User: The target is a Clostridium homolog of OsmY, an osmotically induced protein of E. coli, possibly just one domain of it.

Target sequence: MAFSDSSIQSSIKSYIHDSMNDTADDINVSTHDGCVLLSGCVNVLAEKIKAEEISKKVEGVKKVENDITISMDGSSSDKQLTDLLNDNLRNCSRHESFVGVTGKVNGGSALLLGEVDSQDDKESAVREATKTFGITNVVDTIKVR

Starting minibinder sequence: GYEFEFEDKGGTHTVYFDPDNFDQAIRFLENELPEFSEDDRERVEELIREMREYAERVERERQ

Co-folded model of the target and the binder:
């Protein structure tokens, strides 16, 4: 199967469109010698992560450079973002799994602390943090008890 | 990308880095060290070392 830059780029664009719907319109894909550059502006870290995951799975891709930026829509304080992160953990469908988890935010970096009962709960807490507005980095220090 | 996985007694951890925030994220974690138990502090110090090593690799690859 041929892995031209054109075919790689088309595949990536198609998969991003199928997986990410309206967000796909905000993501630009360029490919040179199997090296993919992603750019554009998305709303949350989860969208940036998803675009890269999709791109890495396409045949012929050697490397992905992810320059997608995350919209900050004005300035929220670290305290406001900390409260938002913790509210999201407490109000999501899996909130009972996250009782032992606390978030702290500084400069857009989210630190997750505490304990959960399973690795799946831990990964779900990380995913919730990546879906939270204003978060550009997630550091997971959660323990599985 | 700027994602890595790290495994310890607390499980498999995923860390997402933005290259513009490497130093800030590491300093944040260092400032939070006193809030961890003694056992957890050792684990978090190891994570900080791995974050620094990863950041250095990324910087070398960009040059």
């Amino acid at each position: 199967m041929a892995f031209s830059d054109s075919s790689i780029q088309s595949s990536i664009k198609s998969y991003i469109h199928d997986s990410m719907n309206d967000t796909a319109d905000d993501i630009n894909v360029s490919t040179h010698d199997g090296c993919v550059l992603l750019s554009g502006c998305v709303n949350v870290l989860a969208e940036k992560i998803k675009a890269e995951e999709i791109s890495k799975k396409v045949e012929g891709v050697k490397k992905v450079e992810n320059d997608i930026t995350i919209s900050m829509d004005g300035s929220s304080s670290d305290k406001q973002l900390t409260d938002l992160l913790n509210d999201n953990l407490r109000n999501c469908s899996r909130h009972e799994s996250f009782v032992g988890v606390t978030g702290k935010v500084n400069g857009g970096s989210a630190l997750l602390l505490g304990e959960v009962d399973s690795q799946d709960d831990k990964e779900s807490a990380v995913r919730e943090a990546t879906k939270t507005f204003g978060i550009t980095n997630v550091v997971d220090t959660i323990k599985v008890r | 990308g700027y994602e890595f996985e790290f495994e310890d007694k607390g499980g498999t951890h995923t860390v997402y880095f933005d290259p513009d925030n490497f130093d800030q994220a590491i300093r944040f974690l260092e400032n939070e060290l006193p809030e961890f138990s003694e056992d957890d502090r050792e684990r978090v110090e190891e994570l900080i070392r791995e974050m620094r090593e990863y950041a250095e690799r990324v910087e070398r690859e960009r040059q």

Where is the site?

Advisor: The binder's second strand pairs with the target strand around V138 and D140. Its first helix lies across target residues K104 to L111, and its second reaches V139, T141 and K143. All structures and mutation effects here come from computer prediction, not measurement.

User: Real talk, is the variant with binder mutations Y16E, F28Y and D40F bad news for binding?

Advisor: Yes, predicted binding suffers badly, and no reliable pose emerges. Binder Y16 normally rests against target I49, V126 and T130, F28 covers the K104 to L111 patch, and D40 pairs with K143. Burying a charge, adding a hydroxyl or losing that salt bridge could each be responsible.

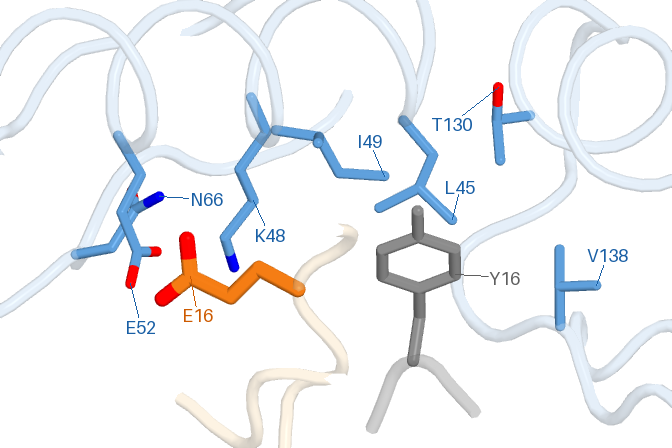
Y16E, overlaid on the earlier pose near target I49, T130 and V138, with the old side chain gray, the new orange and target residues blue. Throughout, dashed lines are the polar contacts of just the one model drawn; the discussion ignores those that don't recur across predictions.

User: Describe the consequence of T12I, H13S and D18E.

Advisor: Improvement, as predicted. Binder E18 gains a salt bridge to target K48, plausibly through its longer reach. The small S13 keeps histidine's hydrogen bonds to target K122 and the D140 backbone, while I12 retains the backbone bond to Q119. The credit can't be divided, and all three enter the working design.

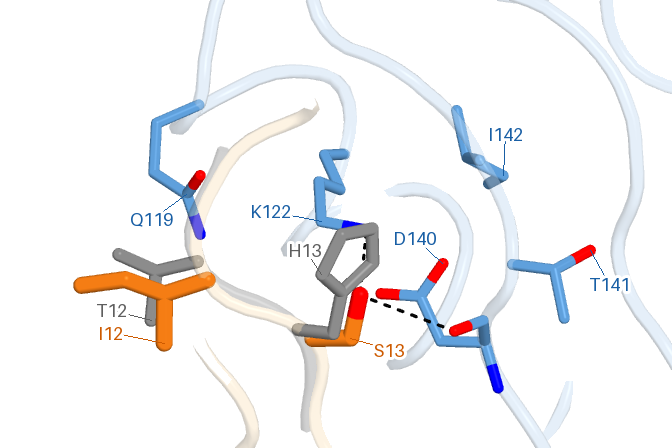
H13S and T12I beside target Q119, K122 and D140.

User: Would R43K with L47F hurt the binder's grip?

Advisor: Yes, the predicted grip weakens sharply, leaving no dependable pose. Binder R43 donates a hydrogen bond to the target's T141 backbone, which shorter lysine may miss. Binder L47 only grazes target V139 to T141, where a ring might not fit.

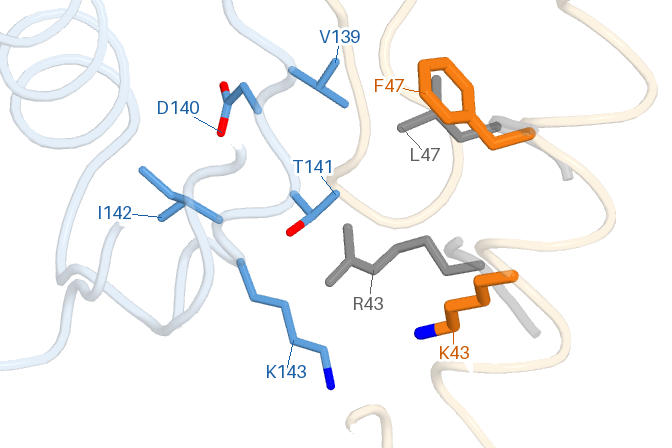
R43K and L47F near target V139, T141 and K143.

User: Should F28W go into affinity maturation?

Advisor: No, it is predicted to undermine binding. Tryptophan covers the same target residues as phenylalanine, but binder Q24 loses hydrogen bonds to target S109 and the N106 backbone. The larger ring may nudge the first helix.

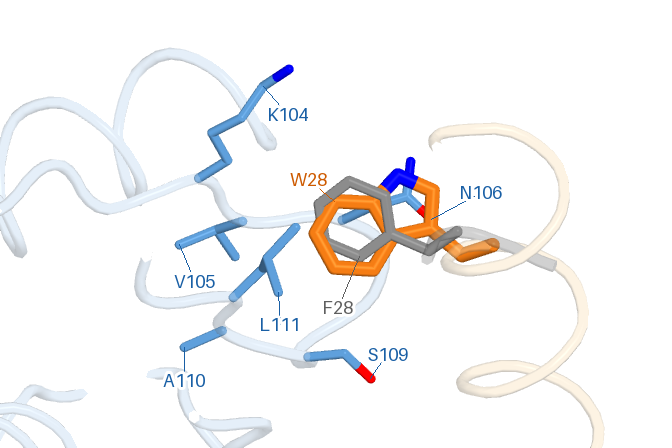
F28W against target K104, N106 and L111.

User: Rank G10Y, N21A and F28W together against the working design.

Advisor: The working design is predicted to bind much more strongly. Binder Y10 adds packing on target K143, and position 21 makes only glancing contact either way. With W28, however, binder Q24 loses its bonds to target N106 and S109, and binder R43 approaches the similarly positive target K122.

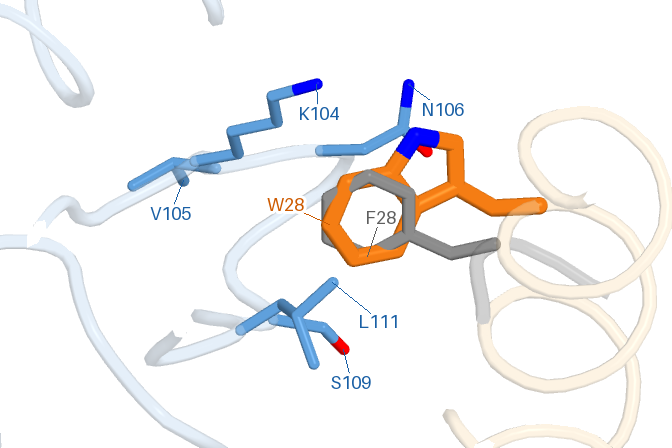
F28W beside target V105, N106 and S109.

User: Is G10Y, A25L and F28W bad news?

Advisor: No, the predicted news is neutral. Binder Q24 again loses its bonds, but L25 reaches target V139, which alanine does not, and binder L29 packs there too. That hydrophobic contact may offset the losses here. The working design stays unchanged.

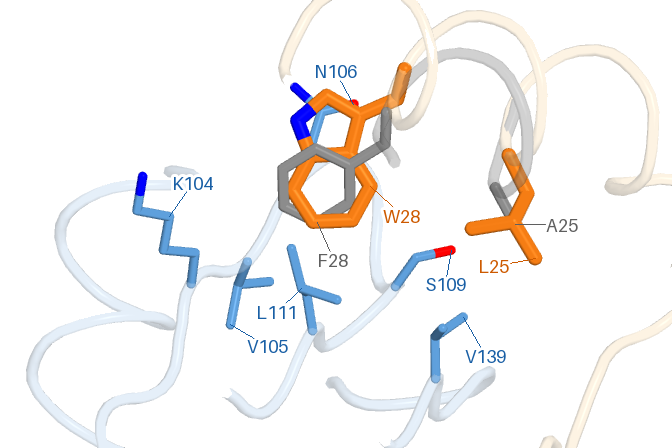
F28W and A25L near target S109, L111 and V139.

User: A verdict on F36L?

Advisor: Decline, and a large predicted one. In the loop after the binder's first helix, F36 spans target L113 and T141. Leucine reaches only L113, and binder Q24 loses its hydrogen bonds, so the broad ring may help seat this whole region.

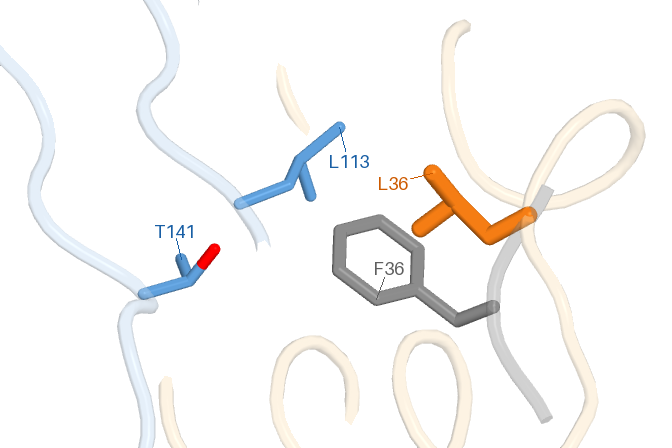
F36L next to target L113 and T141.

User: Would G1S, A25L and F36L loosen the grip?

Advisor: Yes, binding is expected to weaken. Binder L36 again misses target T141, while L25 adds packing on V139. At the binder's tip, serine loses glycine's faint contacts. The drop is smaller than with F36L alone, though either companion could be softening it.

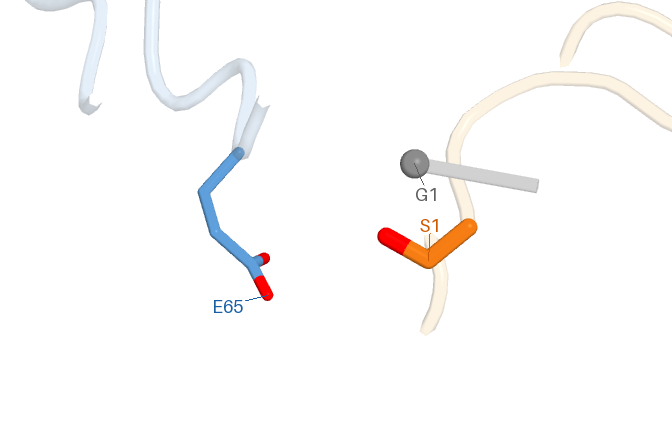
G1S near target E65, with the old binder overlaid on the new pose.

User: Should F17V and E35D go forward?

Advisor: Yes, they seem to boost predicted binding, and both join the working design. In the first helix, binder E35 hardly meets target K104, whereas D35 forms a salt bridge with it. Binder V17 packs on target N137 as phenylalanine does. The new charge pair is a plausible cause, but neither mutation is isolated.

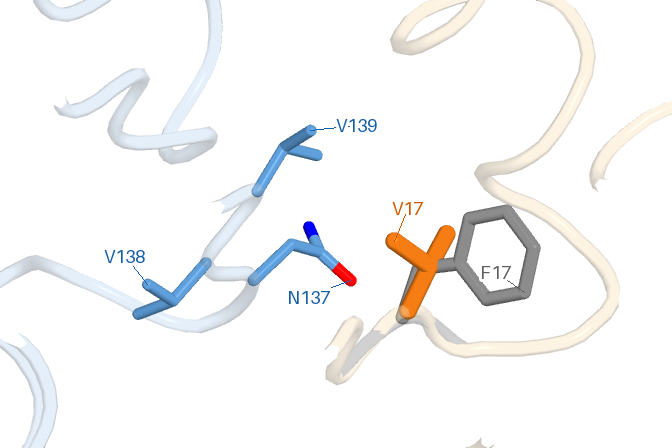
F17V beside target N137, V138 and V139.

User: Which binds more strongly, N21A or the working design?

Advisor: The variant appears stronger in the prediction, so A21 is kept. Binder N21 hydrogen-bonds to and packs on target N137, while alanine just brushes it. The contacts don't explain the gain, though alanine generally suits a helix better.

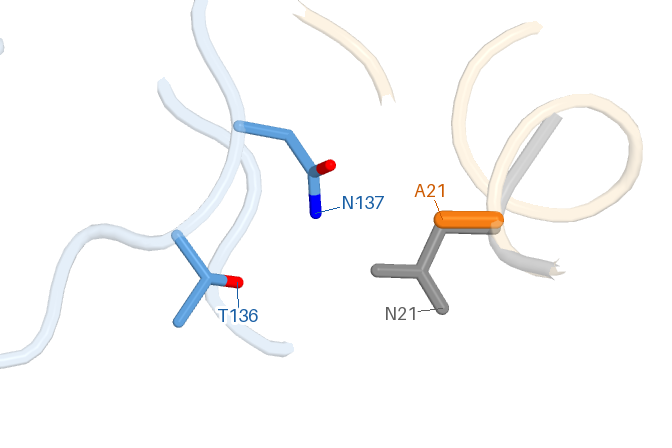
N21A near target T136 and N137.

User: Real talk, are G10Y, V17F and F28W bad news?

Advisor: Yes, modelled binding suffers greatly. Binder Y10 adds contact with target K143, and the restored F17 still meets N137. But around W28, binder D35 loses its salt bridge to target K104, E32 leaves L111 and L29 leaves V139, suggesting a disturbed first helix.

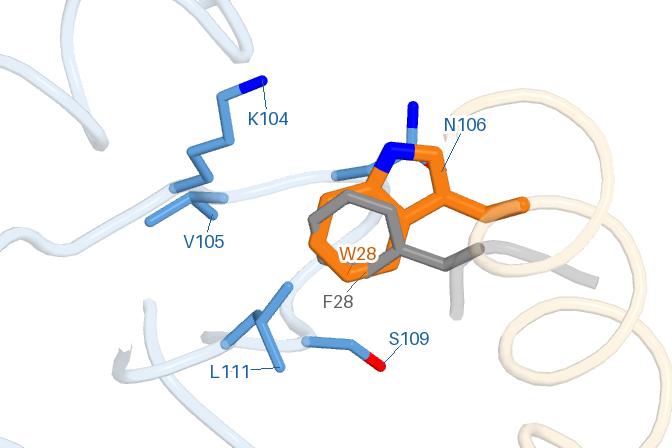
F28W among target K104, S109 and L111.

User: Describe R43E.

Advisor: Decline, predicted to be steep. Binder R43's hydrogen bond to the target's T141 backbone disappears, and glutamate finds no lasting contact. A carboxylate cannot donate to a backbone carbonyl, which likely explains the loss.

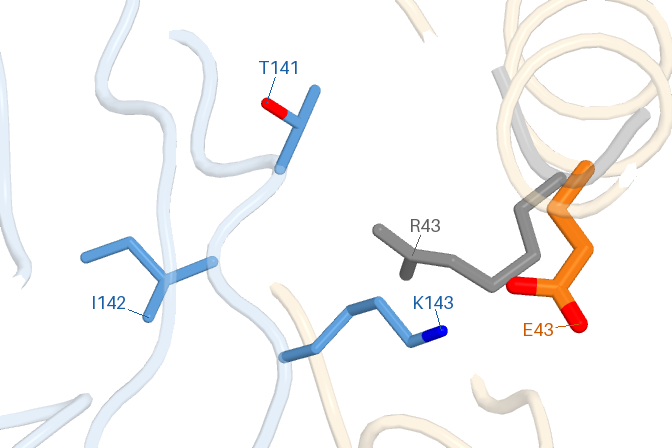
R43E near target T141, I142 and K143.

User: Would just G10Y and F28W hurt the grip?

Advisor: Yes, the computed grip is far weaker. Binder Y10 keeps the backbone bond to target V144 and adds K143, and W28 extends to target A110. Yet binder E32 again loses L111, and D35 loses K104. The added contacts apparently don't compensate.

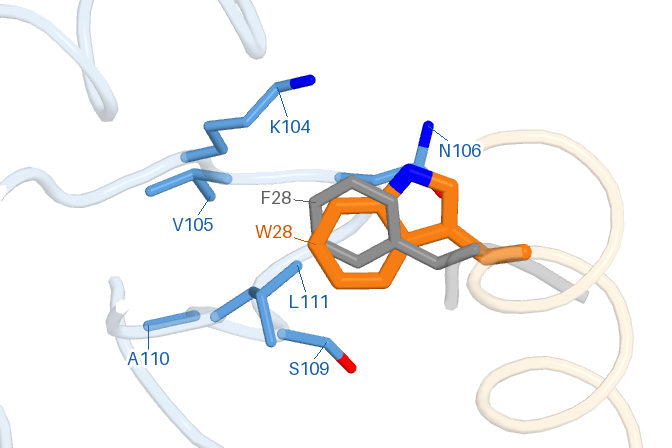
F28W alongside target K104, A110 and L111.

User: Do Y2Q and S13A belong in affinity maturation?

Advisor: No, they are predicted to undermine binding severely. Binder position 2 has no stable target contact either way. Alanine at 13 gives up serine's hydrogen bonds to target K122 and D140, and binder G10 and I12 lose backbone bonds too. The hydroxyl probably anchors this stretch, although Y2Q could affect the fold.

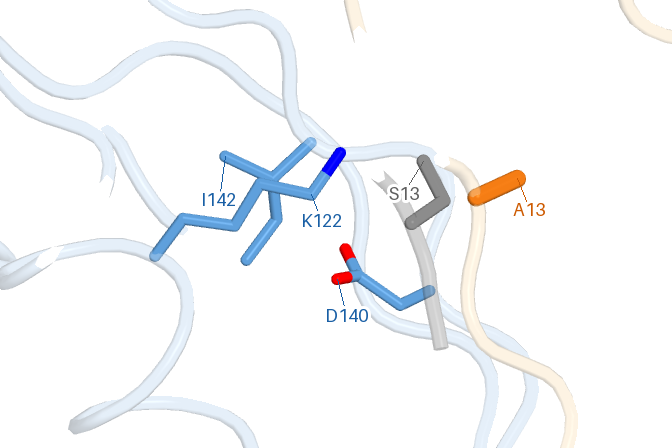
S13A near target K122, D140 and I142.

User: Rank Y2E, Y16L and F28Y against the working design.

Advisor: The working design wins by far in predicted binding, and the variant has no trustworthy pose. Binder position 2 lies off the interface, but leucine may underfill Y16's place among target I49, V126 and T130. Both variants replacing Y16 also carry F28Y, so those effects can't be separated.

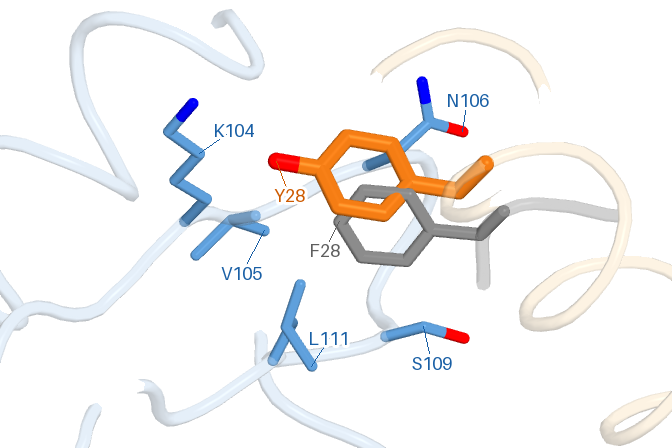
F28Y by target K104, N106 and L111.

User: Is F28W with D40E bad news?

Advisor: Yes, expected binding falls a long way. Binder E40 keeps aspartate's charge but not its salt bridge to target K143, so length may matter here. W28 again reaches target A110, while binder E32 loses L111.

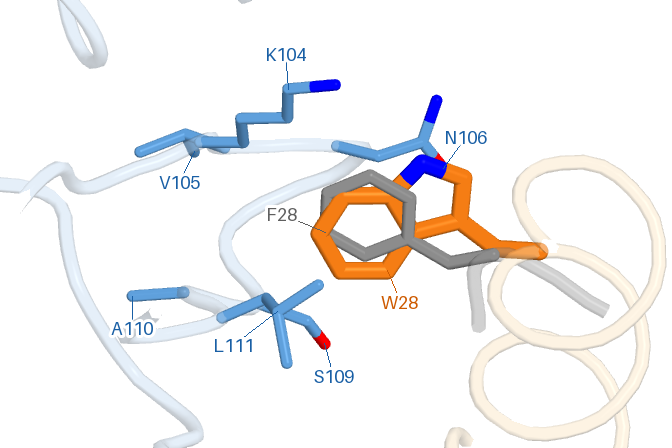
F28W near target S109, A110 and L111.

User: A verdict on A25L alone?

Advisor: Decline, according to the prediction. Binder A25 skims target S109 and V139, while leucine packs on V139 and nothing else notably changes. The contacts don't explain the drop, but any compensation from leucine in earlier variants seems to depend on context.

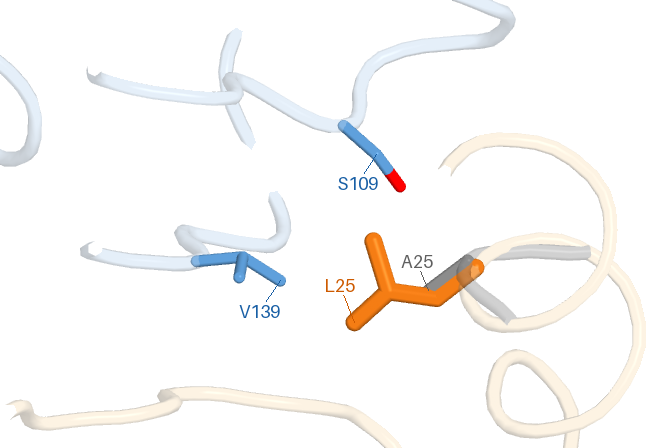
A25L by target S109 and V139.

User: Would F28W alone hurt the current working design's grip?

Advisor: Yes, predicted binding weakens. The ring covers the same patch, but binder L29, E32 and D35 lose target V139, L111 and K104 respectively. The drop is milder than with G10Y or D40E added, suggesting each has its own cost here.

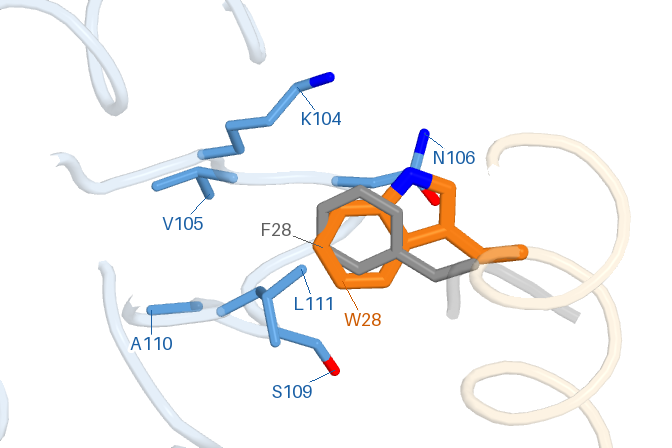
F28W over target K104, V105 and L111.

User: Should S13D, F28M and L47E go forward?

Advisor: No, predicted binding drops heavily and the pose shifts. Binder D13 gains a salt bridge to target K122 but sits near the negative D140. M28 loses the ring's contact with target K104, and E47 loses leucine's light touch on V139 to T141. No single mutation can be blamed.

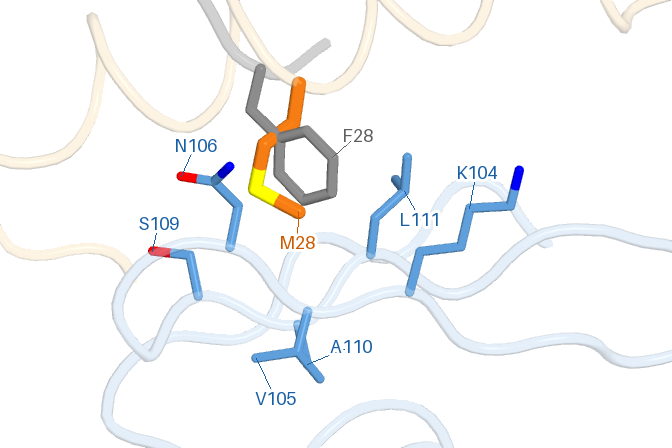
F28M facing target K104, N106 and L111.

User: Which design is best overall, and what does this target want?

Advisor: The best carries T12I, H13S, F17V, D18E, N21A and E35D. It has a confidently modelled interface and is predicted to bind far better than the start.

Final sequence: GYEFEFEDKGGISTVYVEPDAFDQAIRFLENELPDFSEDDRERVEELIREMREYAERVERERQ

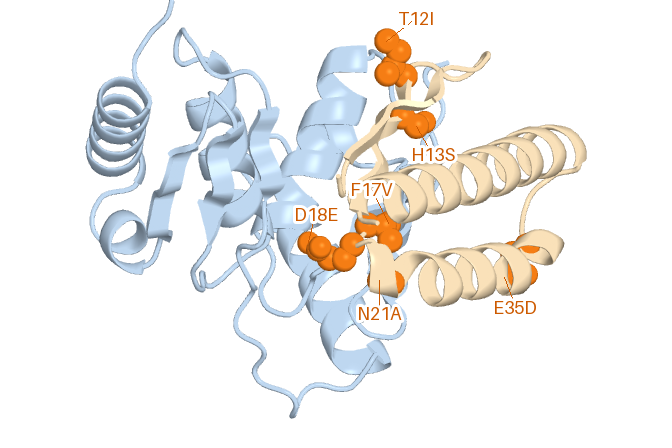
The final complex, target pale blue and binder pale orange, with side chains that differ from the start as orange spheres.

The predictions favor a binder strand paired with target V138 and D140, with a small hydrogen-bonding residue at 13 toward K122 and D140. They favor phenylalanine at binder 28 over the K104 to L111 patch and at 36 against L113, plus arginine at 43 for the T141 backbone. Binder Y16, against target I49, V126 and T130, looks worth keeping, though it is never changed alone.

Around these, the favored design sets acids against target lysines: E18 with K48, E32 and D35 with K104, and D40 with K143. Alanine suits binder positions 21 and 25. The predictions argue against tryptophan at 28, leucine at 25 or 36, glutamate at 43 and, less directly, tyrosine at 10 or glutamate at 40. Extra bulk often adds a contact here without improving predicted binding.